# Fitting an antibody to a Legionella coiled coil protein

The site on this Legionella coiled coil protein posed a problem of mixed chemistry. Its helices presented leucine, methionine and phenylalanine alongside serines and charged glutamates and lysines. An antibody Fv had to cover the oily groups while leaving the polar ones either a partner or access to water.

Target sequence: MNNASDNQSQEELTHFDERTPQSIIQLDRKLREMKSEVEMKLNDPSSYTGDDKEVYFQKLAKLSEEINEAIKSLEALVKMVDIQDEEFKKDFYESDVMKEFNESVTKSFDKLPE

Starting Fv: VH: QVQLQESGPGLVKPSETLSLTCTVSGFNINFYLLHWVRQAPGKGLEWLGVIAPGEITLYNTPFTSRLTISVDTSKNQFSLKLSSVTAADTAVYYCARSSELFLDHWGQGTLVTVSS VL: EIVLTQSPDFQSVTPKEKVTITCRASQSVGSDLHWYQQKPDQSPKLLIKHASTLQSGIPSRFSGSGSGTDFTLTINSLEAEDAATYYCQQGYNLPLTFGQGTKLEIK

Structure prediction before any mutation:
């Protein structure tokens, strides 16, 4: 059973179903949590206490854009798989998509100035 | 600056394999869907297929037996191979990217002529 | 697969005039209908996404409307540089499909 720590939004239930691997659901949740955290910092001028405010917010805005694109690509991929035959679905669900996304996102987040 | 650039031979003999490479820059290839689209001279646009993160491929039905799309993320490249070509495969070939199912950036295109 | 039919196939237009191009889908595509411009000897360029959202960098004289099966691209005051072929594309289902194109020429 998925969704133990977070409710799926109503607008996204059509993309994920009982066959969607937990790794994909967890990646989507992590990306959305990171997006929310970055957006909170973008909308709070006091979130930055360092010397170069313009550079900080530029980097933060770029990270927000990259997270949004990763979410969109993951959701588009899941939609495309949903219409395929069962052999294709099996191959997709066994892929390392989560690992590649996690590594890319983690590296991008490490560049956020504190 | 997002950029995509096709490269490969412009002339291919019938029955041989058409092989193209798209080199990309300015974006993280692992966050996007990568497409091939072609346009026969004087004709419209035809979607060939897509490769997604995790190397998952989806091909347009007429091409499922002849088309292979592959990616080399270390080189920022993805490729097209179309086997057993005929004159009907003469076209300008475009690579393109998306994060949703519309193509927001395109390469400049490369003409491939299939001729004896 | 979803067939997109554009109208007209060809139109010769005077500068400053309003131009309307239609796209009809063989089944509902919701708002997953997108428009591209292709100038002679160039690659297609995304103009409008999701039926009505203007892509960044595209002039405001371009607009789109519609949902379901009937869609319209409008150029409110045609410029000489708008001479091109225009394509609609649906992203609702695979395979991705394009309309046959509408060629605009300047009188």
């Amino acid at each position: 059973m998925n969704n133990a720590s977070d409710n799926q939004s109503q607008e996204e239930l059509t993309h994920f179903d009982e066959r969607t691997p937990q790794s994909i659901i967890q990646l989507d949740r992590k990306l959305r949590e990171m997006k929310s955290e970055v957006e909170m910092k973008l909308n709070d001028p006091s979130s930055y206490t360092g010397d170069d405010k313009e550079v900080y917010f530029q980097k933060l805005a770029k990270l927000s854009e990259e997270i949004n694109e990763a979410i969109k690509s993951l959701e588009a991929l899941v939609k495309m798989v949903d219409i395929q035959d069962e052999e294709f679905k099996k191959d997709f669900y066994e892929s390392d998509v989560m690992k590649e996304f996690n590594e890319s996102v983690t590296k991008s987040f490490d560049k956020l100035p504190e | 600056q997002v950029q995509l650039q096709e490269s490969g031979p412009g002339l291919v003999k019938p029955s041989e394999t058409l092989s193209l490479t798209c080199t990309v820059s300015g974006f993280n290839i692992n966050f996007y869907l990568l497409h091939w689209v072609r346009q026969a001279p004087g004709k419209g646009l035809e979607w060939l297929g897509v490769i997604a993160p995790g190397e998952i491929t989806l091909y347009n039905t007429p091409f499922t037996s002849r088309l292979t799309i592959s990616v080399d993320t270390s080189k920022n490249q993805f490729s097209l191979k179309l086997s057993s070509v005929t004159a009907a495969d003469t076209a300008v070939y475009y690579c393109a990217r998306s994060s949703e199912l519309f193509l927001d950036h395109w390469g400049q295109g490369t003409l491939v002529t299939v001729s004896s | 697969e979803i067939v997109l039919t554009q109208s007209p196939d060809f139109q010769s237009v005077t500068p400053k005039e309003k131009v309307t191009i239609t796209c009809r889908a063989s089944q509902s595509v919701g708002s997953d209908l997108h428009w591209y411009q292709q100038k002679p000897d160039q690659s297609p360029k995304l103009l409008i996404k999701h039926a009505s959202t203007l892509q960044s960098g595209i002039p405001s004289r371009f607009s789109g409307s519609g949902s379901g099966t009937d869609f319209t691209l409008t150029i409110n005051s045609l410029e000489a540089e708008d001479a091109a072929t225009y394509y609609c594309q649906q992203g609702y289902n695979l395979p991705l499909t394009f309309g046959q194109g509408t060629k605009l020429e300047i009188k």

Every structure here was computed, and every verdict on binding came from a prediction about the interface, not a measurement. Binder residues carry the label VH or VL, and numbering runs sequentially along each chain. Each variant was built on and compared with the reference, the best design up to that point.

Variant 1. G to K at position 54 of VH replaced a CDR-H2 glycine that only grazed target V97 and E100. The variant was expected to be a weaker binder. It could not be placed reliably on the target, so nothing showed whether lysine could pair with the nearby glutamate.

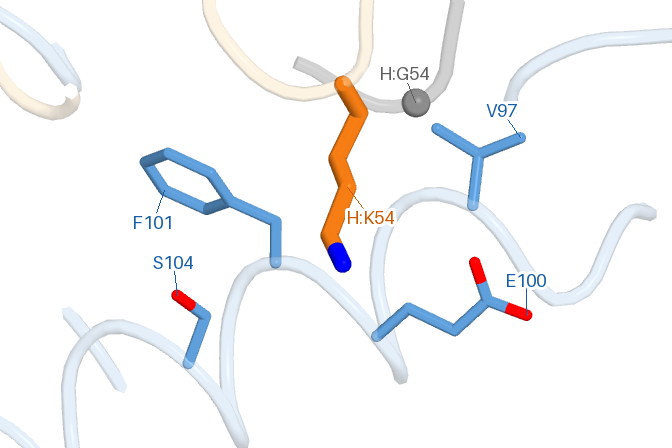
G to K at VH position 54 near target V97, E100, F101 and S104, with the old residue gray, the new one orange and target residues blue. In every panel, a dashed line is a polar contact in that particular model; the discussion ignores those that don't recur across predictions.

Variant 2. G to H at position 54 of VH put a ring at the same spot beside target V97 and E100. This too was expected to be a weaker binder, and its pose was uncertain. Since two different side chains had fared poorly, the loop may have needed glycine's small size or backbone freedom.

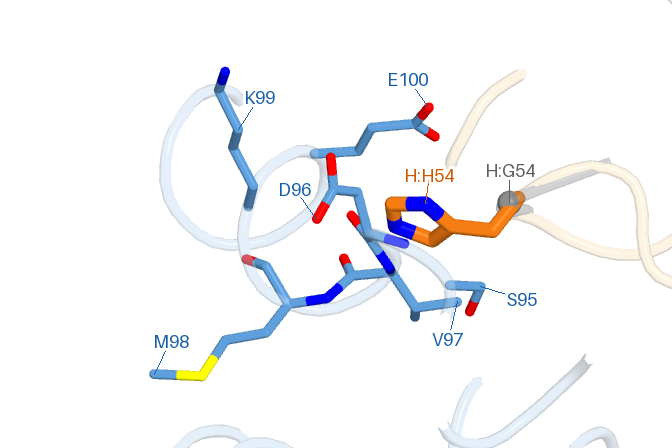
G to H at VH position 54, overlaid on the reference pose, with target S95 through E100.

Variant 3. I to L at position 56 of VH altered a CDR-H2 side chain that rested against target L77, F88 and F92. Predicted binding was about the same, and the reference stayed. Leucine reached the same residues, suggesting that this nonpolar patch accepted either branching pattern.

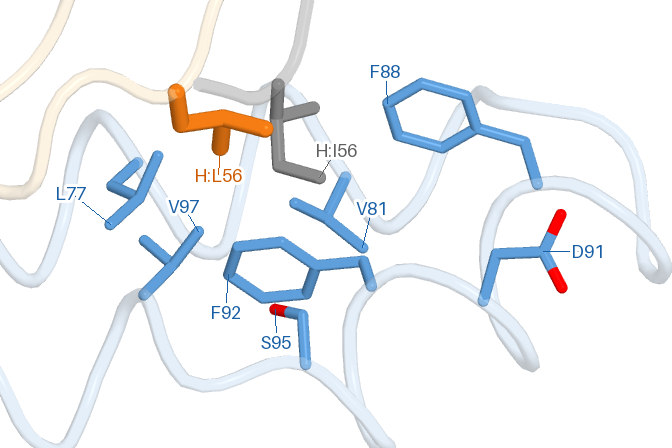
I to L at VH position 56, with target L77, F88 and F92.

Variant 4. G to K at position 54 came with S to W at position 99, both in VH. The glycine had skimmed target V97 and E100, while the serine, in CDR-H3, had hydrogen-bonded to target E69 and, backbone to backbone, to S73. A weaker binder was expected, and no dependable pose emerged. The lysine had already been unfavorable alone, leaving tryptophan's part unknown.

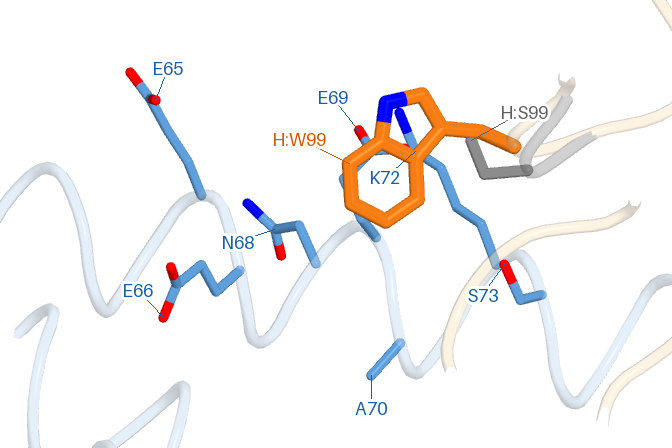
S to W at VH position 99, overlaid on the reference pose, with target E69, K72 and S73.

Variant 5. S to Q at position 99 of VH lengthened the polar residue that bonded to target E69 and S73. The result was expected to be a weaker binder. Its contacts were unresolved, but the ability to form hydrogen bonds was apparently not enough to replace serine.

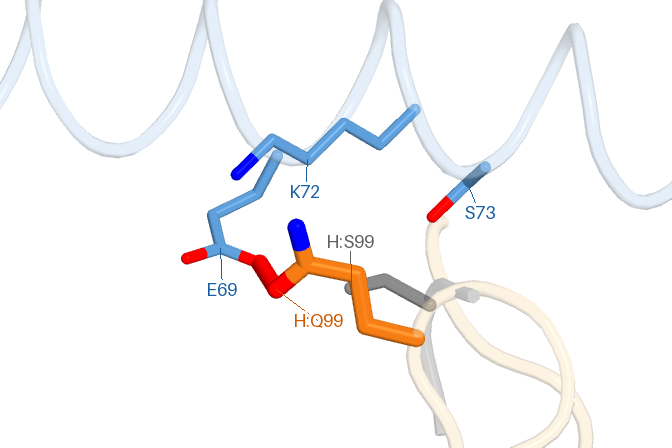
S to Q at VH position 99, with target E69, K72 and S73.

Variant 6. In VH, F to G at position 31 accompanied P to E at position 53. The CDR-H1 phenylalanine had lain against target E66, A70, S104 and V105, with a backbone hydrogen bond to S73, and the CDR-H2 proline had met target F101. This variant was expected to be a weaker binder and had no trustworthy pose. Both substitutions removed nonpolar surface, so either could have been responsible.

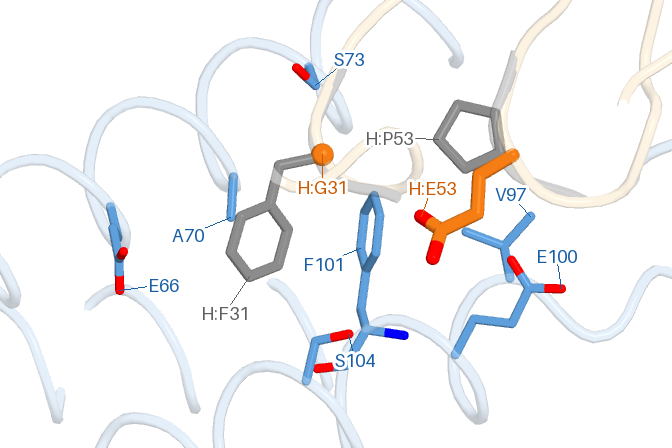
F to G at VH position 31 and P to E at VH position 53, overlaid on the reference pose, with target E66, A70, F101 and S104.

Variant 7. E to G at position 100 of VH was paired with N to M at position 93 of VL. The CDR-H3 glutamate had leaned on target K72, and the CDR-L3 asparagine had brushed target I83. The pair was expected to give a weaker binder. Losing an acid beside a lysine was a plausible cost, but the pose was uncertain and neither substitution was tested alone.

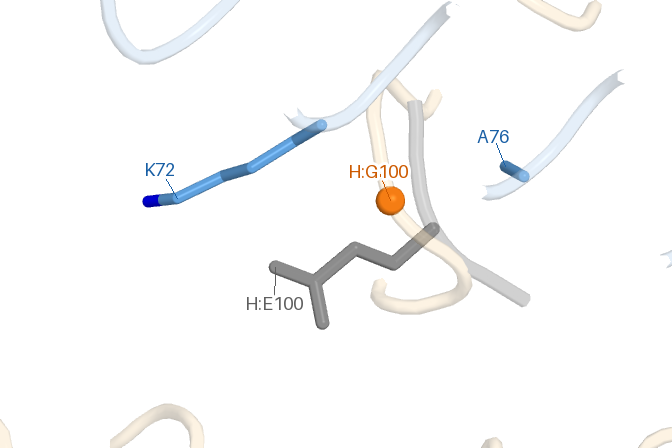
E to G at VH position 100, with target K72 and A76.

Variant 8. Y to F at position 32 of VH removed the hydroxyl from a CDR-H1 ring lying against target E69. The variant was expected to be about as strong a binder as the reference and was not kept. The ring contact survived, so the hydroxyl seemed dispensable in this background.

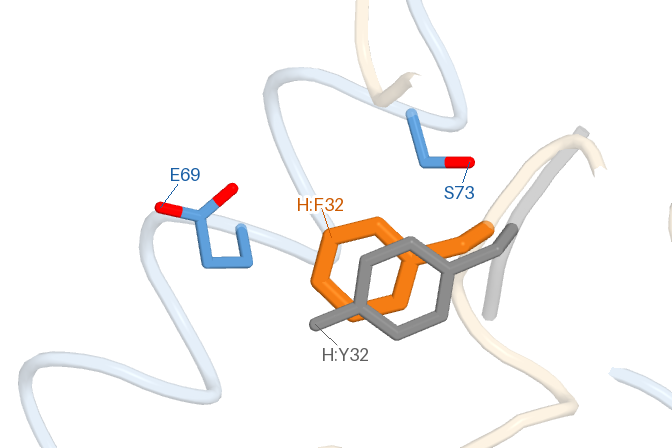
Y to F at VH position 32, with target E69 and S73.

Variant 9. S to Y at position 99 of VH again replaced the serine bonded to target E69 and S73. Expected binding was essentially unchanged, and serine stayed. Tyrosine kept the backbone bond and traded the bond to target E69 for packing against E69 and K72. Elsewhere, VH N28 and Y32 gained hydrogen bonds to target S108 and E69, respectively, and VH N30 settled against target S104. These gains may have offset the loss, and size alone evidently could not explain glutamine's result.

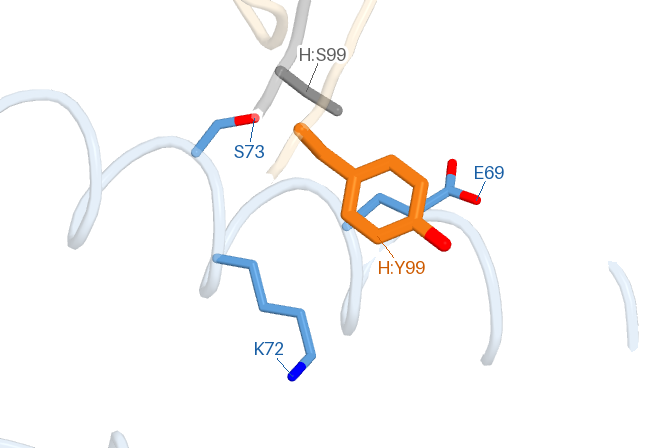
S to Y at VH position 99, with target E69, K72 and S73.

Variant 10. F to N at position 31 of VH put a small amide in place of the ring touching target E66, A70, S104 and V105. The prediction was for a weaker binder, with no reliable placement. This single substitution suggested that the ring mattered, probably because it bridged two helical stretches of the target.

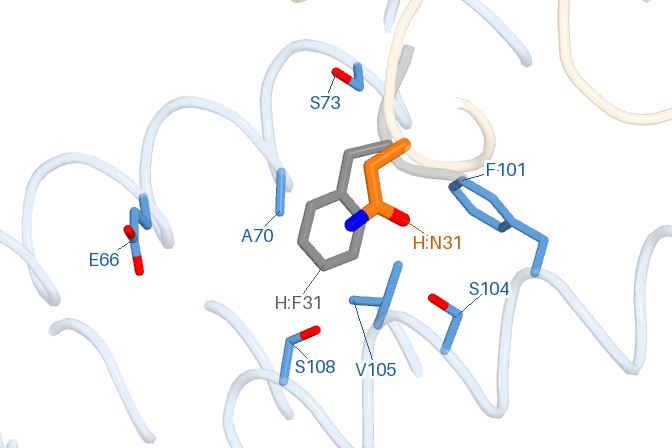
F to N at VH position 31, with target E66, A70, S104 and V105.

Variant 11. In VH, N to G at position 30 was combined with I to T at position 56. The CDR-H1 asparagine had only skirted target E100, F101 and S104, and the isoleucine had contacted target L77, F88 and F92. This variant was expected to be a stronger binder and became the reference. Glycine remained lightly in touch with target F101 and S104, while threonine kept L77 and F88 but lost F92. These reduced contacts did not explain the gain, and neither substitution could be credited alone.

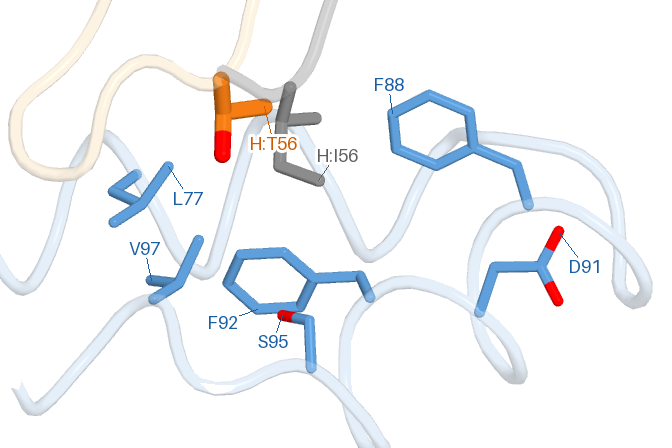
I to T at VH position 56, with target L77, F88 and F92.

Variant 12. N to E at position 28 and G to D at position 30 brought two acids into CDR-H1 of VH. In the reference, the asparagine had hydrogen-bonded to target S108, and the glycine had grazed target F101 and S104. A far stronger binder was expected, and both substitutions were carried forward. VH E28 made a backbone hydrogen bond with target E66, while VH D30 pressed against target S104 and hydrogen-bonded to it. VH Y32 gained packing and a hydrogen bond with target E66, and VH A52 met target L77. A carboxylate is a good acceptor for a serine hydroxyl, and together the substitutions may have reseated the loop.

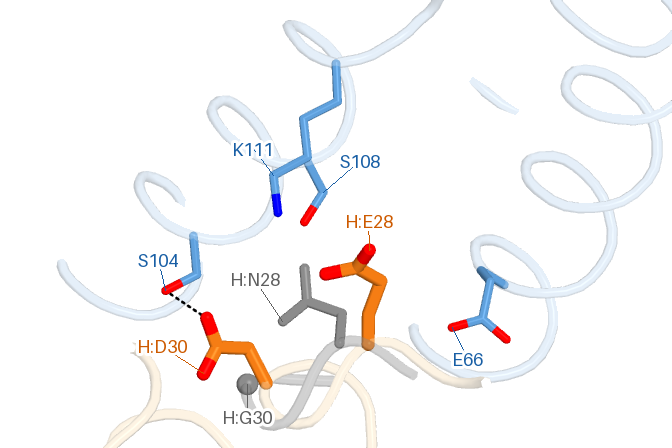
N to E at VH position 28 and G to D at VH position 30, with target E66, S104, S108 and K111.

Variant 13. G to F at position 54 was joined by S to V at position 99, both in VH. The glycine had lightly touched target V97, E100 and F101, and the serine by now lay against target E69 and K72 while retaining its hydrogen bonds. The variant was expected to be a far weaker binder and could not be positioned with confidence. Crowding in CDR-H2 would have fitted the earlier results, though valine, with neither a hydroxyl nor a ring, may have contributed.

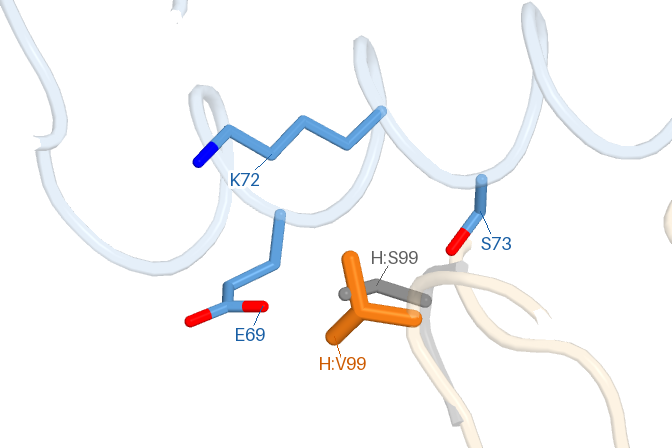
S to V at VH position 99, with target E69, K72 and S73.

Variant 14. E to D at position 28 and S to G at position 99 shortened two VH residues. The glutamate had made a backbone bond with target E66, and the serine had engaged target E69, K72 and S73. Together they were expected to yield a much weaker binder. No reliable pose was available, but either a disturbed CDR-H1 or the missing serine side chain could have been the cause.

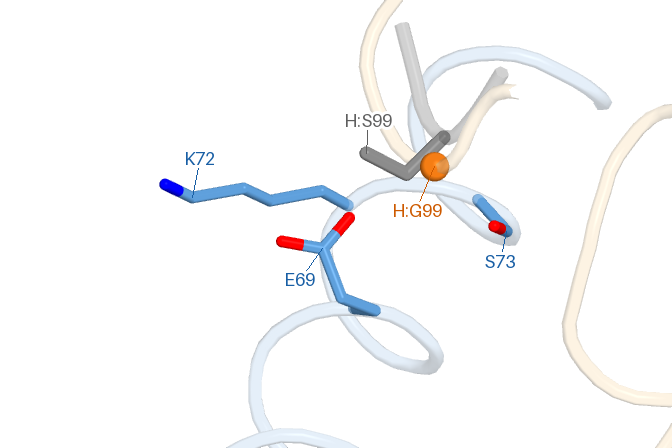
S to G at VH position 99, with target E69, K72 and S73.

Variant 15. In VH, E to D at position 28 came with T to I at position 56. The glutamate had its backbone bond with target E66, and the threonine at this stage rested only on target L77. The expectation was a far weaker binder. Aspartate bonded to target S108 instead, isoleucine touched target L77, F92 and V97, and VH Y32 lost its bond and packing with target E66. The broader nonpolar contact apparently did not compensate for losing hold of E66, although the two effects were not separated.

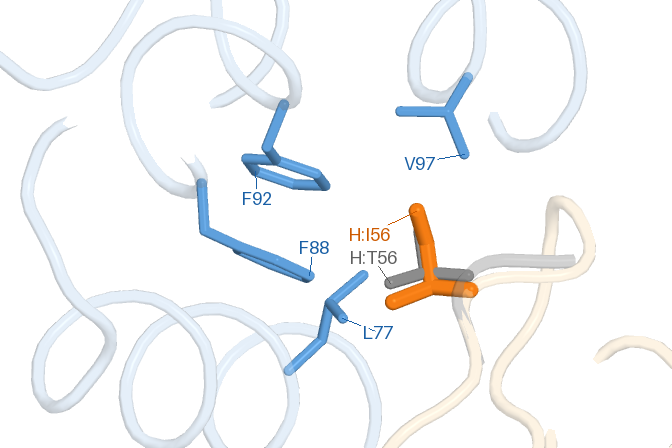
T to I at VH position 56, with target L77, F88, F92 and V97.

Variant 16. E to Y at position 28 and E to V at position 55 removed two VH acids, the first backbone-bonded to target E66 and the second just reaching target V97. This variant was expected to be a much weaker binder. Tyrosine kept the backbone bond and lay against target L63, E66 and K111, while valine met target L77, F92, V97 and F101. However, VH P53 lost its packing with target F101, as did VH L101 with target K79. The new contacts may have come at the price of shifting the wider interface.

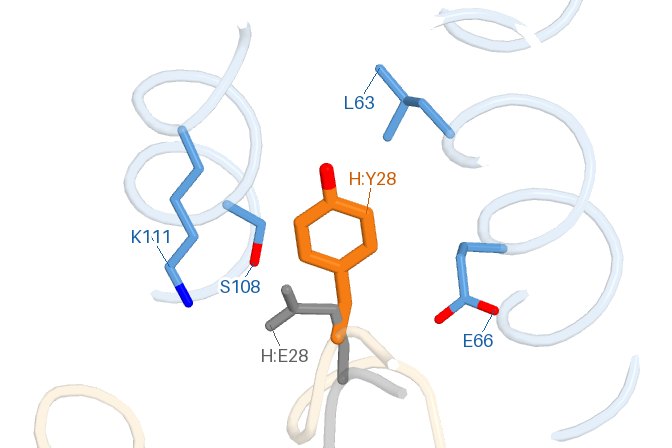
E to Y at VH position 28, with target L63, E66, S108 and K111.

Variant 17. L to F at position 58 of VH enlarged a CDR-H2 residue that touched target M80, Q84 and F88. The variant was expected to be a stronger binder and became the reference. Phenylalanine preserved those contacts and added target L77 and V81, probably because its broad ring covered the largely nonpolar patch more fully.

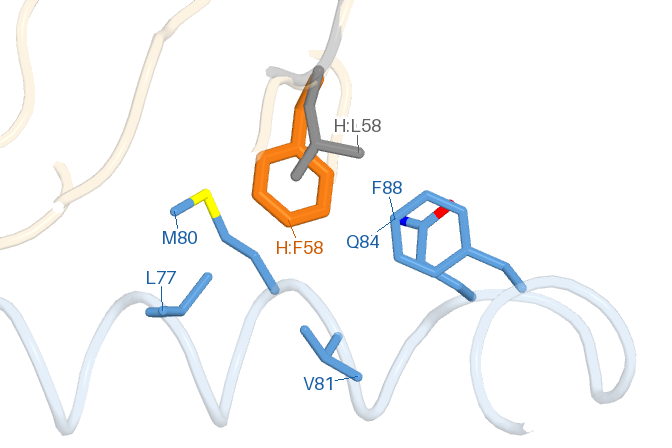
L to F at VH position 58, with target L77, M80, V81, Q84 and F88.

Variant 17 was the best design overall and was expected to be a far stronger binder than the starting Fv. It carried the new residues E28, D30, T56 and F58 in VH, with VL unchanged.

Final Fv: VH: QVQLQESGPGLVKPSETLSLTCTVSGFEIDFYLLHWVRQAPGKGLEWLGVIAPGETTFYNTPFTSRLTISVDTSKNQFSLKLSSVTAADTAVYYCARSSELFLDHWGQGTLVTVSS VL: EIVLTQSPDFQSVTPKEKVTITCRASQSVGSDLHWYQQKPDQSPKLLIKHASTLQSGIPSRFSGSGSGTDFTLTINSLEAEDAATYYCQQGYNLPLTFGQGTKLEIK

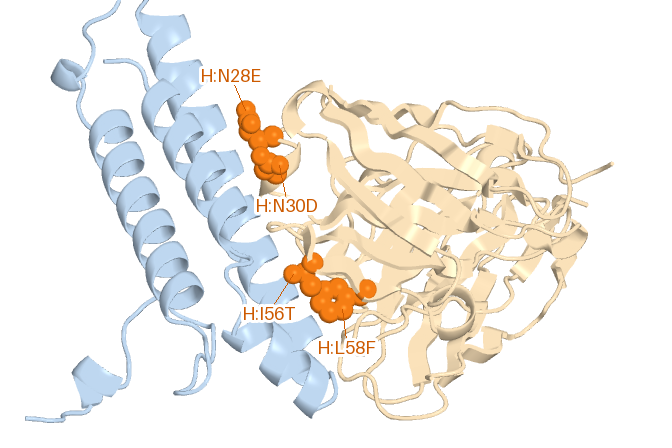
The whole final complex, with the target pale blue, the binder pale orange and side chains that differ from the start as orange spheres.

On the polar side of this site, the predictions favored an aromatic VH F31 spanning target A70 and V105, supported by the pair VH E28 and D30 at target E66 and S104, with VH Y32 also holding E66. VH S99 suited target E69, and tyrosine was the only replacement seen to match it. In the final model, VH E100 and VL D32 formed salt bridges with target K72 and K79, respectively.

On the nonpolar side, they favored an aromatic VH F58 over target L77, M80, V81 and F88, with the aliphatic VH L33, V50 and L101 and VL L94 gathered around M80. Threonine sufficed at VH position 56. The predictions argued against adding a side chain at VH G54 or removing the VH F31 ring and, on evidence from paired substitutions only, against replacing VH E28 or E100. Extra nonpolar contact was favored only where the rest of the interface stayed intact.